# Fitting a nanobody to the aromatic surface of a DUF1353 protein

Aromatic side chains on a protein surface pose a problem of shape. They offer broad, largely nonpolar faces for burial, but their rings are rigid, so a partner must fit closely around them while still satisfying nearby polar groups. The target here, a DUF1353 domain-containing protein, presents such a site: a mostly helical patch of phenylalanine, tyrosine and tryptophan, accompanied by lysine and arginine. The binder is a nanobody of 118 residues.

Target sequence: MKIDVHKEDDRGNVYTLLEPLEYMGLTIPAGFESDGASVPRFFWQLVFPPGDSKALHAAFVHDYIYRTHPAGWTRADADKAFRELLIAGGIPARRANLAYYGVRWFGGGSWKEGKK

Starting binder sequence: QVQLVEYGGGSVQAGGYLRLSCVASGSLDGFFAIGWYRQAPGKERELVASIILGVIIYYADSVKGRFTISRDNAKNTVYLQMNSLKPEDTAVYYCAALLYSDPEPLYWGQGTQVTVSS

Computed backbone of the complex, before any changes:
């Protein structure tokens, strides 16, 4: 997975996908940006160490599904995929579960905004 | 599994106050999060206030400074004190909890109506 990183003053790091990413029949296009906006920033800082890239694959897939609502995907499916991809990327199961609970509790607003 | 029952809804005039209660069927210490969502007519459900990991308190920007969430562990009860109520606060208020259970960790109460008249 090839990405570009840039920092925004009040968002922290924003990650841009440089090549398409395939996941479970989904194609996430090059140029897609991810910043973890589905939960409050304090929660991401609680769950993930600064500069840790192990969560990026999960973040791209999760943000894409939240913004685009692909056919056959619910918010619950996206949140479960998020947990699974975090574990596959090397995040310990305990932290992946905390991240999963975070998107389950906070993510509804971001999901609904994506429909627009 | 957990059952959540809301109490304390009602009608008040703008500027008034209400206190909502949410009684859980089990200990509050087993929750990742417990708190309040609301749904106004024609709108989607939104998060209002939360207690997370037993100690972290979160409020939506629209209610900060007016609403206070608290808990009483001996009674398995979470409260929402709502002060300086506005007509825009009119909604069905739902207690919700997220347990460390899989695959469906999120539980909802039946909701209680809050109506704030001008």
């Amino acid at each position: 997975m090839k990405i570009d990183v840039h920092k925004e003053d009040d968002r922290g790091n924003v990650y841009t996908l440089l090549e398409p990413l395939e996941y479970m029949g989904l194609t996430i296009p090059a140029g897609f940006e991810s910043d973890g906006a589905s939960v409050p920033r304090f929660f991401w800082q609680l769950v993930f160490p600064p500069g840790d890239s192990k969560a990026l694959h999960a973040a791209f897939v999760h943000d894409y599904i939240y913004r685009t609502h692909p056919a056959g995907w619910t918010r619950a499916d996206a949140d479960k995929a998020f947990r699974e991809l975090l574990i596959a990327g090397g995040i310990p199961a305990r932290r992946a579960n905390l991240a999963y609970y975070g998107v389950r509790w906070f993510g509804g607003g971001s999901w609904k905004e994506g429909k627009k | 599994q957990v059952q959540l029952v809301e109490y304390g809804g009602g009608s008040v005039q703008a500027g008034g106050y209400l206190r909502l209660s949410c009684v859980a069927s089990g200990s509050l210490d087993g929750f990742f999060a417990i708190g309040w969502y609301r749904q106004a007519p024609g709108k989607e459900r939104e998060l209002v206030a939360s207690i997370i990991l037993g100690v972290i308190i979160y409020y939506a920007d629209s209610v900060k400074g007016r609403f206070t969430i608290s808990r009483d562990n001996a009674k398995n009860t979470v409260y929402l004190q709502m002060n300086s109520l506005k007509p825009e606060d009119t909604a069905v208020y739902y207690c919700a909890a997220l347990l460390y259970s899989d695959p469906e960790p999120l539980y909802w109460g039946q909701g209680t109506q809050v109506t704030v008249s001008s």

Residues are numbered sequentially along each chain, without an antibody numbering scheme. All structures and effects on binding are computed rather than measured. Each step applies one or more mutations to the working design, meaning the best binder so far.

In the starting model, all three of the binder's complementarity-determining loops (CDR1, CDR2 and CDR3) meet the target, as does part of its framework. Their contacts span target Pro40, Phe42 and Phe43, helical residues between target Leu98 and Phe106, and several target lysines.

## The loops and the target's aromatic rings

Binding of the target after Gly35→Ser is predicted to deteriorate sharply. Binder Gly35, in CDR1, only grazes target Trp105, yet the serine variant has no reliable bound arrangement. Glycine lacks a side chain, so its value may lie in the room it leaves for the indole ring. The starting sequence remains the working design.

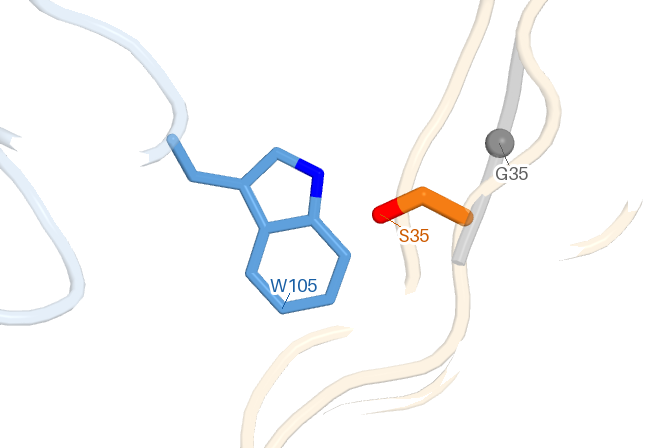
Gly35→Ser beside target Trp105, with the old residue in gray, the new in orange and the target in blue. Here and below, any dashes link polar atoms that lie close in one sampled model; the text follows the consensus of the predictions, so the two can differ.

For Asp29→Ser/Tyr100→Trp, the prediction is that binding improves, and both mutations are carried forward. Binder position 29 makes no lasting contact in either form. Binder Trp100 still lies against target Tyr101 and adds a backbone hydrogen bond to it. Nearby, binder Pro103 comes to rest on target Tyr100 and Tyr101 and gains a backbone hydrogen bond to target Arg104, while binder Arg45 loses its own to target Lys112. The larger ring plausibly reseats CDR3, although the two mutations are not tested separately.

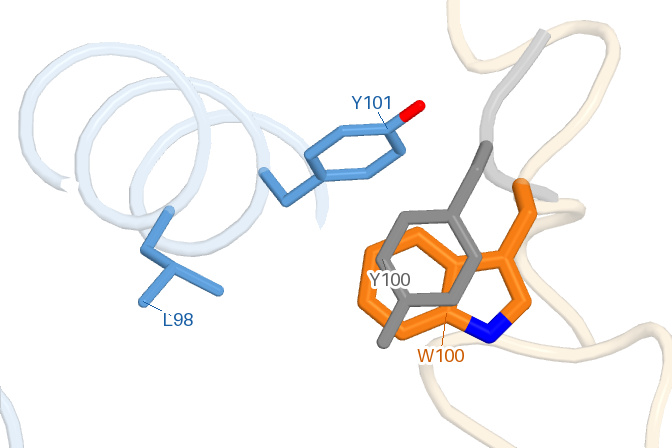
Binder Tyr100→Trp with target Leu98 and Tyr101.

The binder with Phe32→Leu/Tyr58→Phe is predicted to fall far short of the working design and is set aside. Binder Phe32 had rested on target Phe43 and Tyr101, and binder Tyr58 on target Pro40, Phe42 and Phe106; the variant cannot be placed with confidence. Both mutations look conservative, but one removes a flat ring and the other a hydroxyl, and either loss could matter.

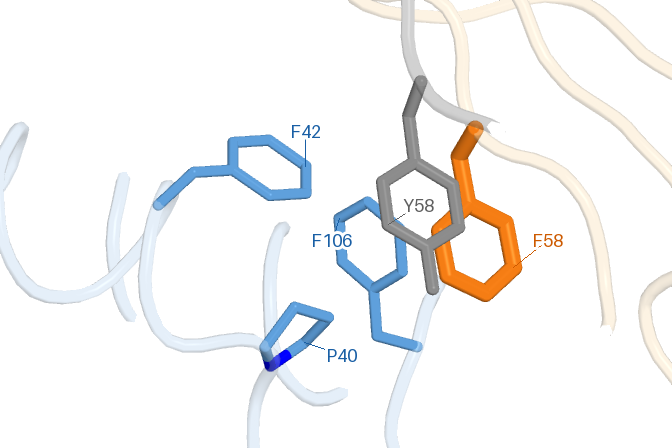
Tyr58→Phe with target Pro40, Phe42 and Phe106.

Against the working design, the Tyr58→Ser/Pro103→Trp variant is expected to be the weaker binder, so it is not kept. Binder Ser58 retains target Phe42 but no longer reaches Pro40 or Phe106. Binder Trp103 merely brushes target Tyr100, giving up the proline's packing and backbone hydrogen bond. Binder Leu98 also loses target Arg104, though binder Arg45 regains its bond to target Lys112. Thinner packing in both loops probably explains the decline.

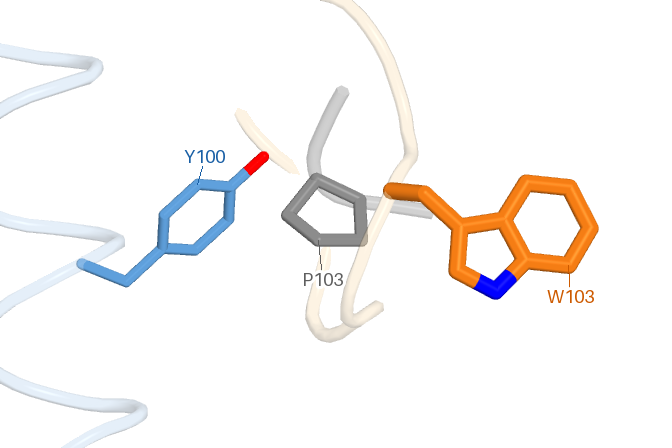
Pro103→Trp near target Tyr100, with the old binder superposed on the new pose.

If Ala33→Tyr/Leu98→Tyr is built into the binder, the target is predicted to find it a much looser partner. Binder Ala33 and Leu98 both touch target Trp105, and the leucine also meets target Tyr101 and Arg104. With tyrosines in their place, no convincing complex forms, which suggests crowding around the indole. Neither mutation is retained.

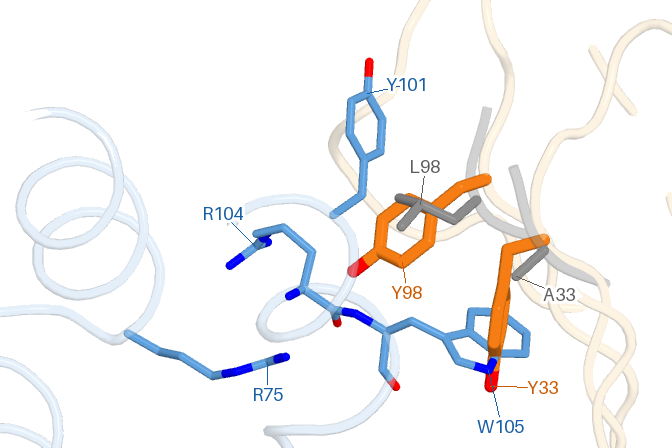
Ala33→Tyr/Leu98→Tyr overlaid on the earlier pose, with target Arg75, Tyr101, Arg104 and Trp105.

The binder is next changed by Leu98→Phe/Leu99→Ala, and what follows is a severe predicted impairment. Binder Leu99 has only a glancing contact with target Tyr101, whereas binder Leu98 sits against target Tyr101, Arg104 and Trp105. That makes the rigid phenyl ring the likelier cause, but the variant gives no dependable structure in which to check this, and it is dropped.

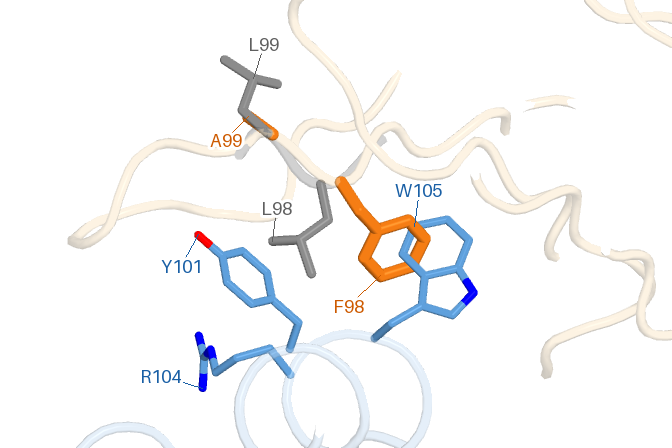
Leu98→Phe/Leu99→Ala overlaid on the earlier pose, with target Tyr101, Arg104 and Trp105.

Modelled binding after Phe32→Asn/Trp100→Val deteriorates greatly, leaving the working design unchanged. Both of the binder's original rings lean on target Tyr101, and without them its position on the target becomes uncertain. A polar amide and a short branched side chain presumably cannot cover the same aromatic surface, though their shares of the loss are unknown.

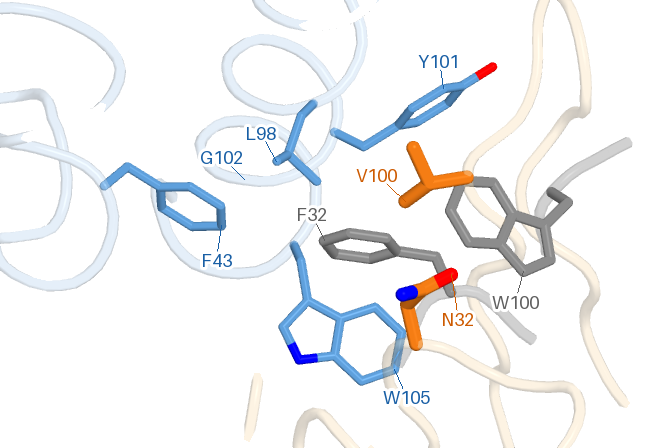
Phe32→Asn/Trp100→Val with target Phe43, Leu98, Tyr101, Gly102 and Trp105.

The computed verdict on Tyr58→Ile/Leu98→Trp is that binding falls steeply, and the pair is discarded. No trustworthy placement emerges. Isoleucine removes the ring that covers target Pro40, Phe42 and Phe106, while tryptophan adds considerable bulk beside target Trp105, so the variant may underfill one region and overfill another.

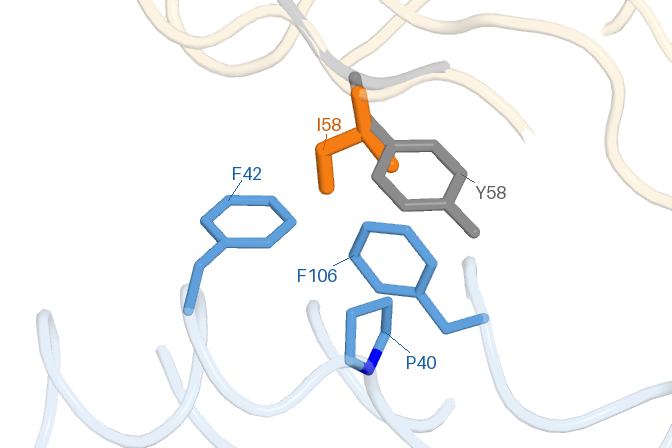
Tyr58→Ile overlaid on the earlier pose, with target Pro40, Phe42 and Phe106.

The binder carrying Tyr58→Thr/Ala96→Phe is expected to underperform the working design by a wide margin and is not adopted. Its bound orientation is unresolved. Threonine offers much less surface than tyrosine to target Pro40, Phe42 and Phe106, and phenylalanine may not fit where the methyl group of binder Ala96 meets target Trp105.

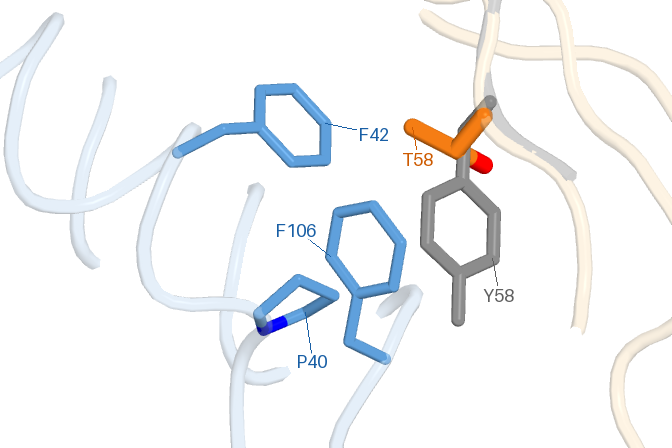
Tyr58→Thr overlaid on the earlier pose, with target Pro40, Phe42 and Phe106.

## The pocket around target Trp105

Compared with the working design, the Leu98→Tyr variant is predicted to be by far the weaker binder and is rejected. This step isolates binder position 98: replacing the leucine that meets target Tyr101, Arg104 and Trp105 is enough to lose a well-defined complex. The site seems to suit a branched aliphatic side chain better than a ring, a reading consistent with the earlier phenylalanine and tryptophan variants.

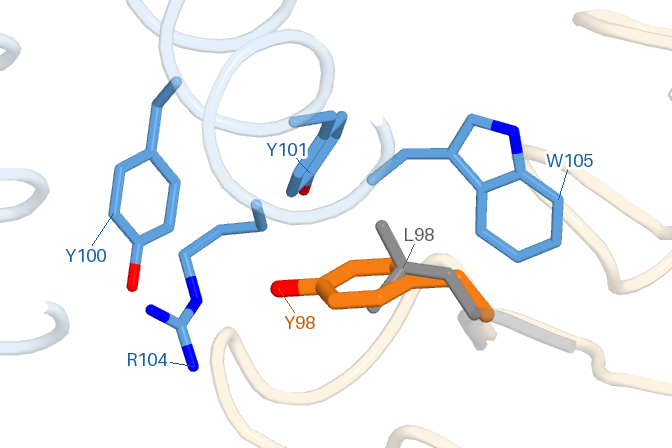
Binder Leu98→Tyr with target Tyr100, Tyr101, Arg104 and Trp105.

With Ser50→Asp/Ala96→Pro introduced, the target is expected to find the binder a far looser partner. Binder Ser50 touches target Trp105 and hydrogen bonds to it, and binder Ala96 lines the same ring. Aspartate would bring a charge into largely nonpolar surroundings, and proline could distort the backbone at the base of CDR3. Either might explain the lack of a credible complex, and neither is kept.

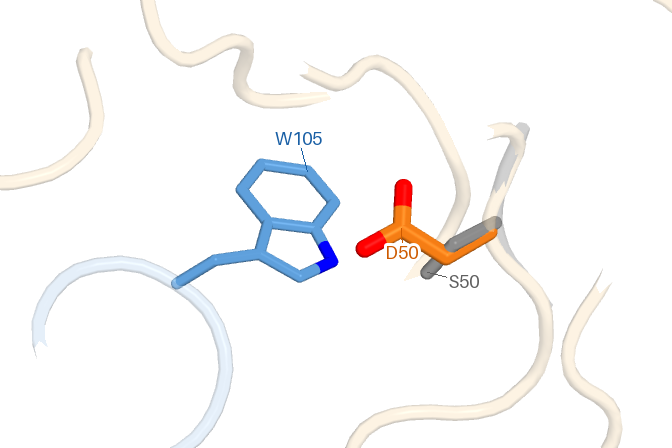
Ser50→Asp overlaid on the earlier pose, with target Trp105.

The next mutation is Gly35→Ala, and the computed consequence is a large impairment. The faint contact with target Trp105 gives way to an ill-defined binding mode, as it does with serine. Since even a methyl group has this effect, lack of space or a need for glycine's backbone freedom is a likelier explanation than polarity. Binder Gly35 stays.

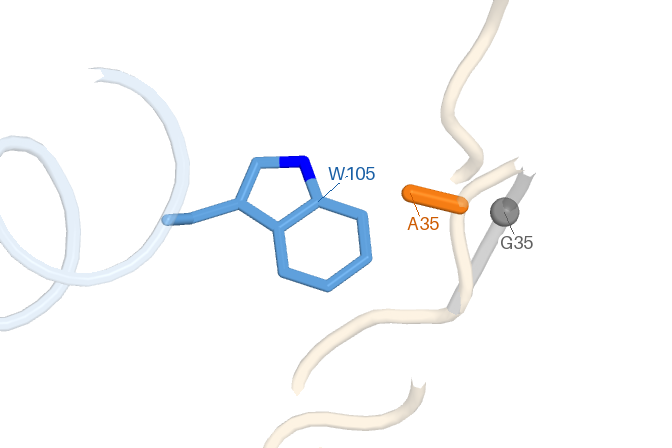
Gly35→Ala overlaid on the earlier pose, with target Trp105.

Binding after Ile57→Pro/Ala96→Val is predicted to improve, and this variant becomes the working design. Binder Val96 keeps the alanine's contact with target Trp105, and binder Ile52 now reaches that ring too. Binder position 57 has no persistent contact before or after. Valine may fill the pocket more snugly, or proline may stiffen CDR2 in a useful shape; this step cannot distinguish the two.

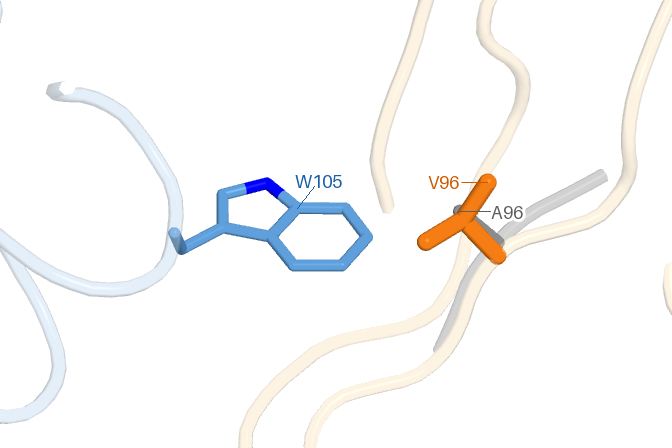
Ala96→Val beside target Trp105.

## CDR3 and the walls of the pocket

For Gly35→Met/Pro103→Arg, the modelled result is that binding deteriorates severely, so the working design stands. The variant finds no settled position on the target. Methionine puts a long side chain beside target Trp105, where even alanine is disfavored, while arginine removes the proline ring resting on target Tyr100 and Tyr101. The first mutation could well suffice, so little can be concluded about the second.

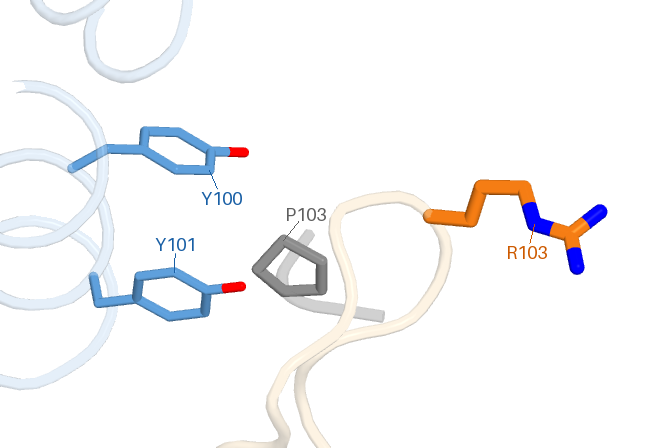
Pro103→Arg overlaid on the earlier pose, with target Tyr100 and Tyr101.

The binder with Val96→Ala/Trp100→Ile is predicted to underperform the working design and is not carried forward. Binder Ile100 still touches target Tyr101 but lacks the tryptophan's backbone hydrogen bond and its reach to target Leu98. Binder Ala96 still meets target Trp105, but binder Ile52 no longer does, which hints that valine supports that contact. Binder Pro103 also loses target Tyr101, and binder Glu104 its backbone bond to target Arg104. New contacts, from binder Phe32 to target Gly102 and from the backbone of binder Ser101 to target Tyr101, apparently do not compensate.

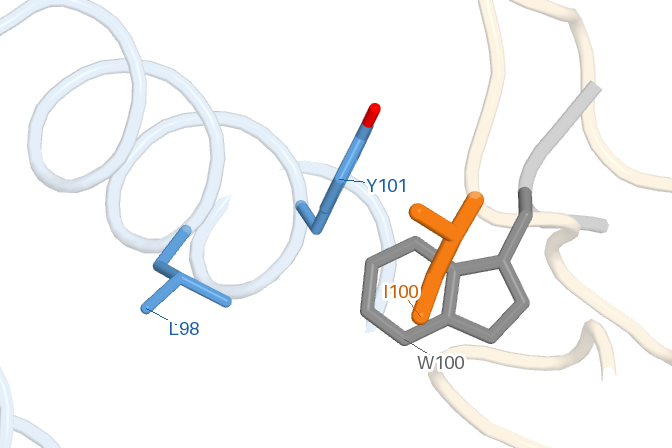
Trp100→Ile with target Leu98 and Tyr101.

Relative to the working design, the Ile52→Thr/Pro103→Ile variant is computed to be much the weaker binder and is set aside. Binder Ile52 spans target Phe43, Trp105 and Phe106, whereas threonine keeps only Phe106. Binder Ile103 holds target Tyr100 but trades Tyr101 for Arg83. In addition, binder Tyr58 loses target Pro40 and Phe42, and binder Glu104 its backbone bond to target Arg104, suggesting a disturbance that spreads beyond the mutated positions.

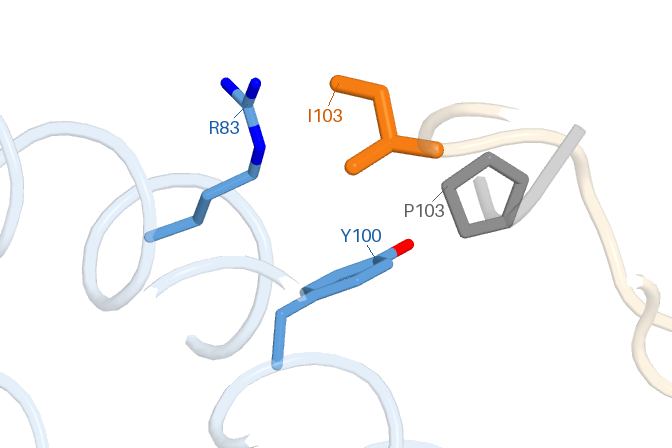
Pro103→Ile with target Arg83 and Tyr100, the old binder superposed on the new pose.

If Ile52→Val is made alone, the target is predicted to find an essentially unchanged partner. Binder Val52 keeps target Phe43 and Phe106 while losing Trp105, so that last contact appears dispensable. Valine resembles threonine in shape, which hints that nonpolar character matters here, although the threonine came with a second mutation. The working design retains isoleucine.

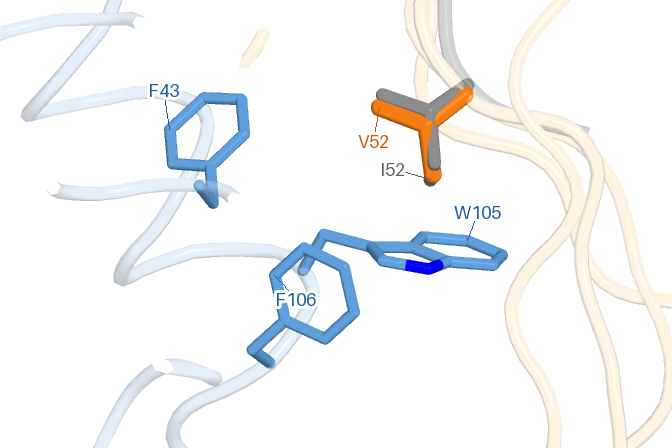
Ile52→Val with target Phe43, Trp105 and Phe106.

The binder is then altered by Ser50→Asp/Pro103→Thr, and a major predicted impairment follows. Binder Ser50 had hydrogen bonded to target Trp105, and binder Pro103 had lain against target Tyr100 and Tyr101; the variant yields no clear binding geometry and is dropped. Both variants containing Asp50 fare very poorly, as burying a charge would imply, but neither isolates it.

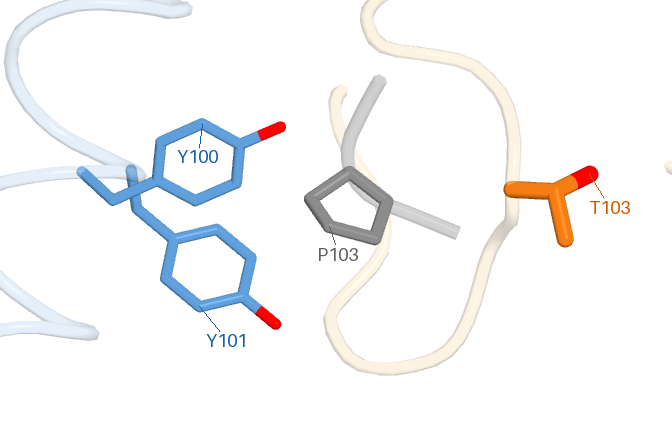
Pro103→Thr overlaid on the earlier pose, with target Tyr100 and Tyr101.

Binding of the target after Pro105→Asn is predicted to improve, and the mutation is kept. Neither residue at binder position 105 stays in touch with the target, and the only gain is between binder Phe32 and target Gly102. The contacts do not readily explain this result, though releasing the proline's backbone constraint might let CDR3 settle more favorably.

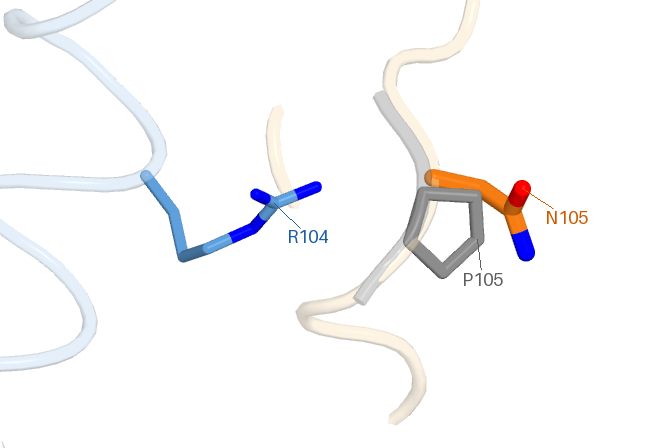
Pro105→Asn with target Arg104.

## The interface as a whole

The best design overall carries Asp29→Ser/Ile57→Pro/Ala96→Val/Tyr100→Trp/Pro105→Asn. It is predicted to bind far better than the starting nanobody, and its interface is modelled with confidence.

Final binder sequence: QVQLVEYGGGSVQAGGYLRLSCVASGSLSGFFAIGWYRQAPGKERELVASIILGVIPYYADSVKGRFTISRDNAKNTVYLQMNSLKPEDTAVYYCVALLWSDPENLYWGQGTQVTVSS

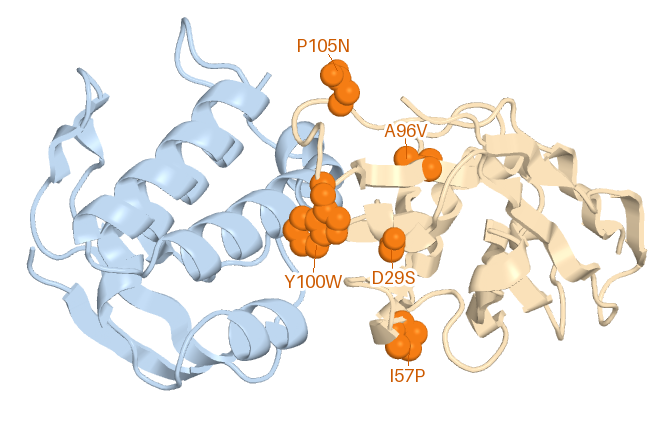
The final complex, with the target in pale blue, the binder in pale orange and side chains that differ from the start as orange spheres.

The predictions favor, above all, a closely fitted pocket for target Trp105. Binder Phe32, Ala33, Leu47, Ile52, Val96, Leu98 and Leu106 line it, while binder Ser50 hydrogen bonds to the tryptophan and binder Tyr37 to its backbone. Single mutations support glycine at binder position 35, leucine over tyrosine at 98, and either isoleucine or valine at 52. Paired mutations suggest, less firmly, a small neutral residue at 50 and a compact aliphatic one at 96.

Around the pocket, the favored designs meet rings with rings. Binder Phe32, Trp100 and Pro103 gather on target Tyr101, and binder Tyr58 covers target Pro40, Phe42 and Phe106. Binder Glu44 and Glu104 form salt bridges with target Lys112 and Lys80, respectively, although no step tests them. Away from direct contact, asparagine is preferred to proline at binder position 105.

The predictions argue against adding a side chain at binder position 35 or an aromatic ring at 98. With the caution due to paired mutations, they also disfavor bulky rings at 33 and 96, a negative charge at 50, a polar residue at 52, and replacement of the rings at 32, 58, 100 and 103.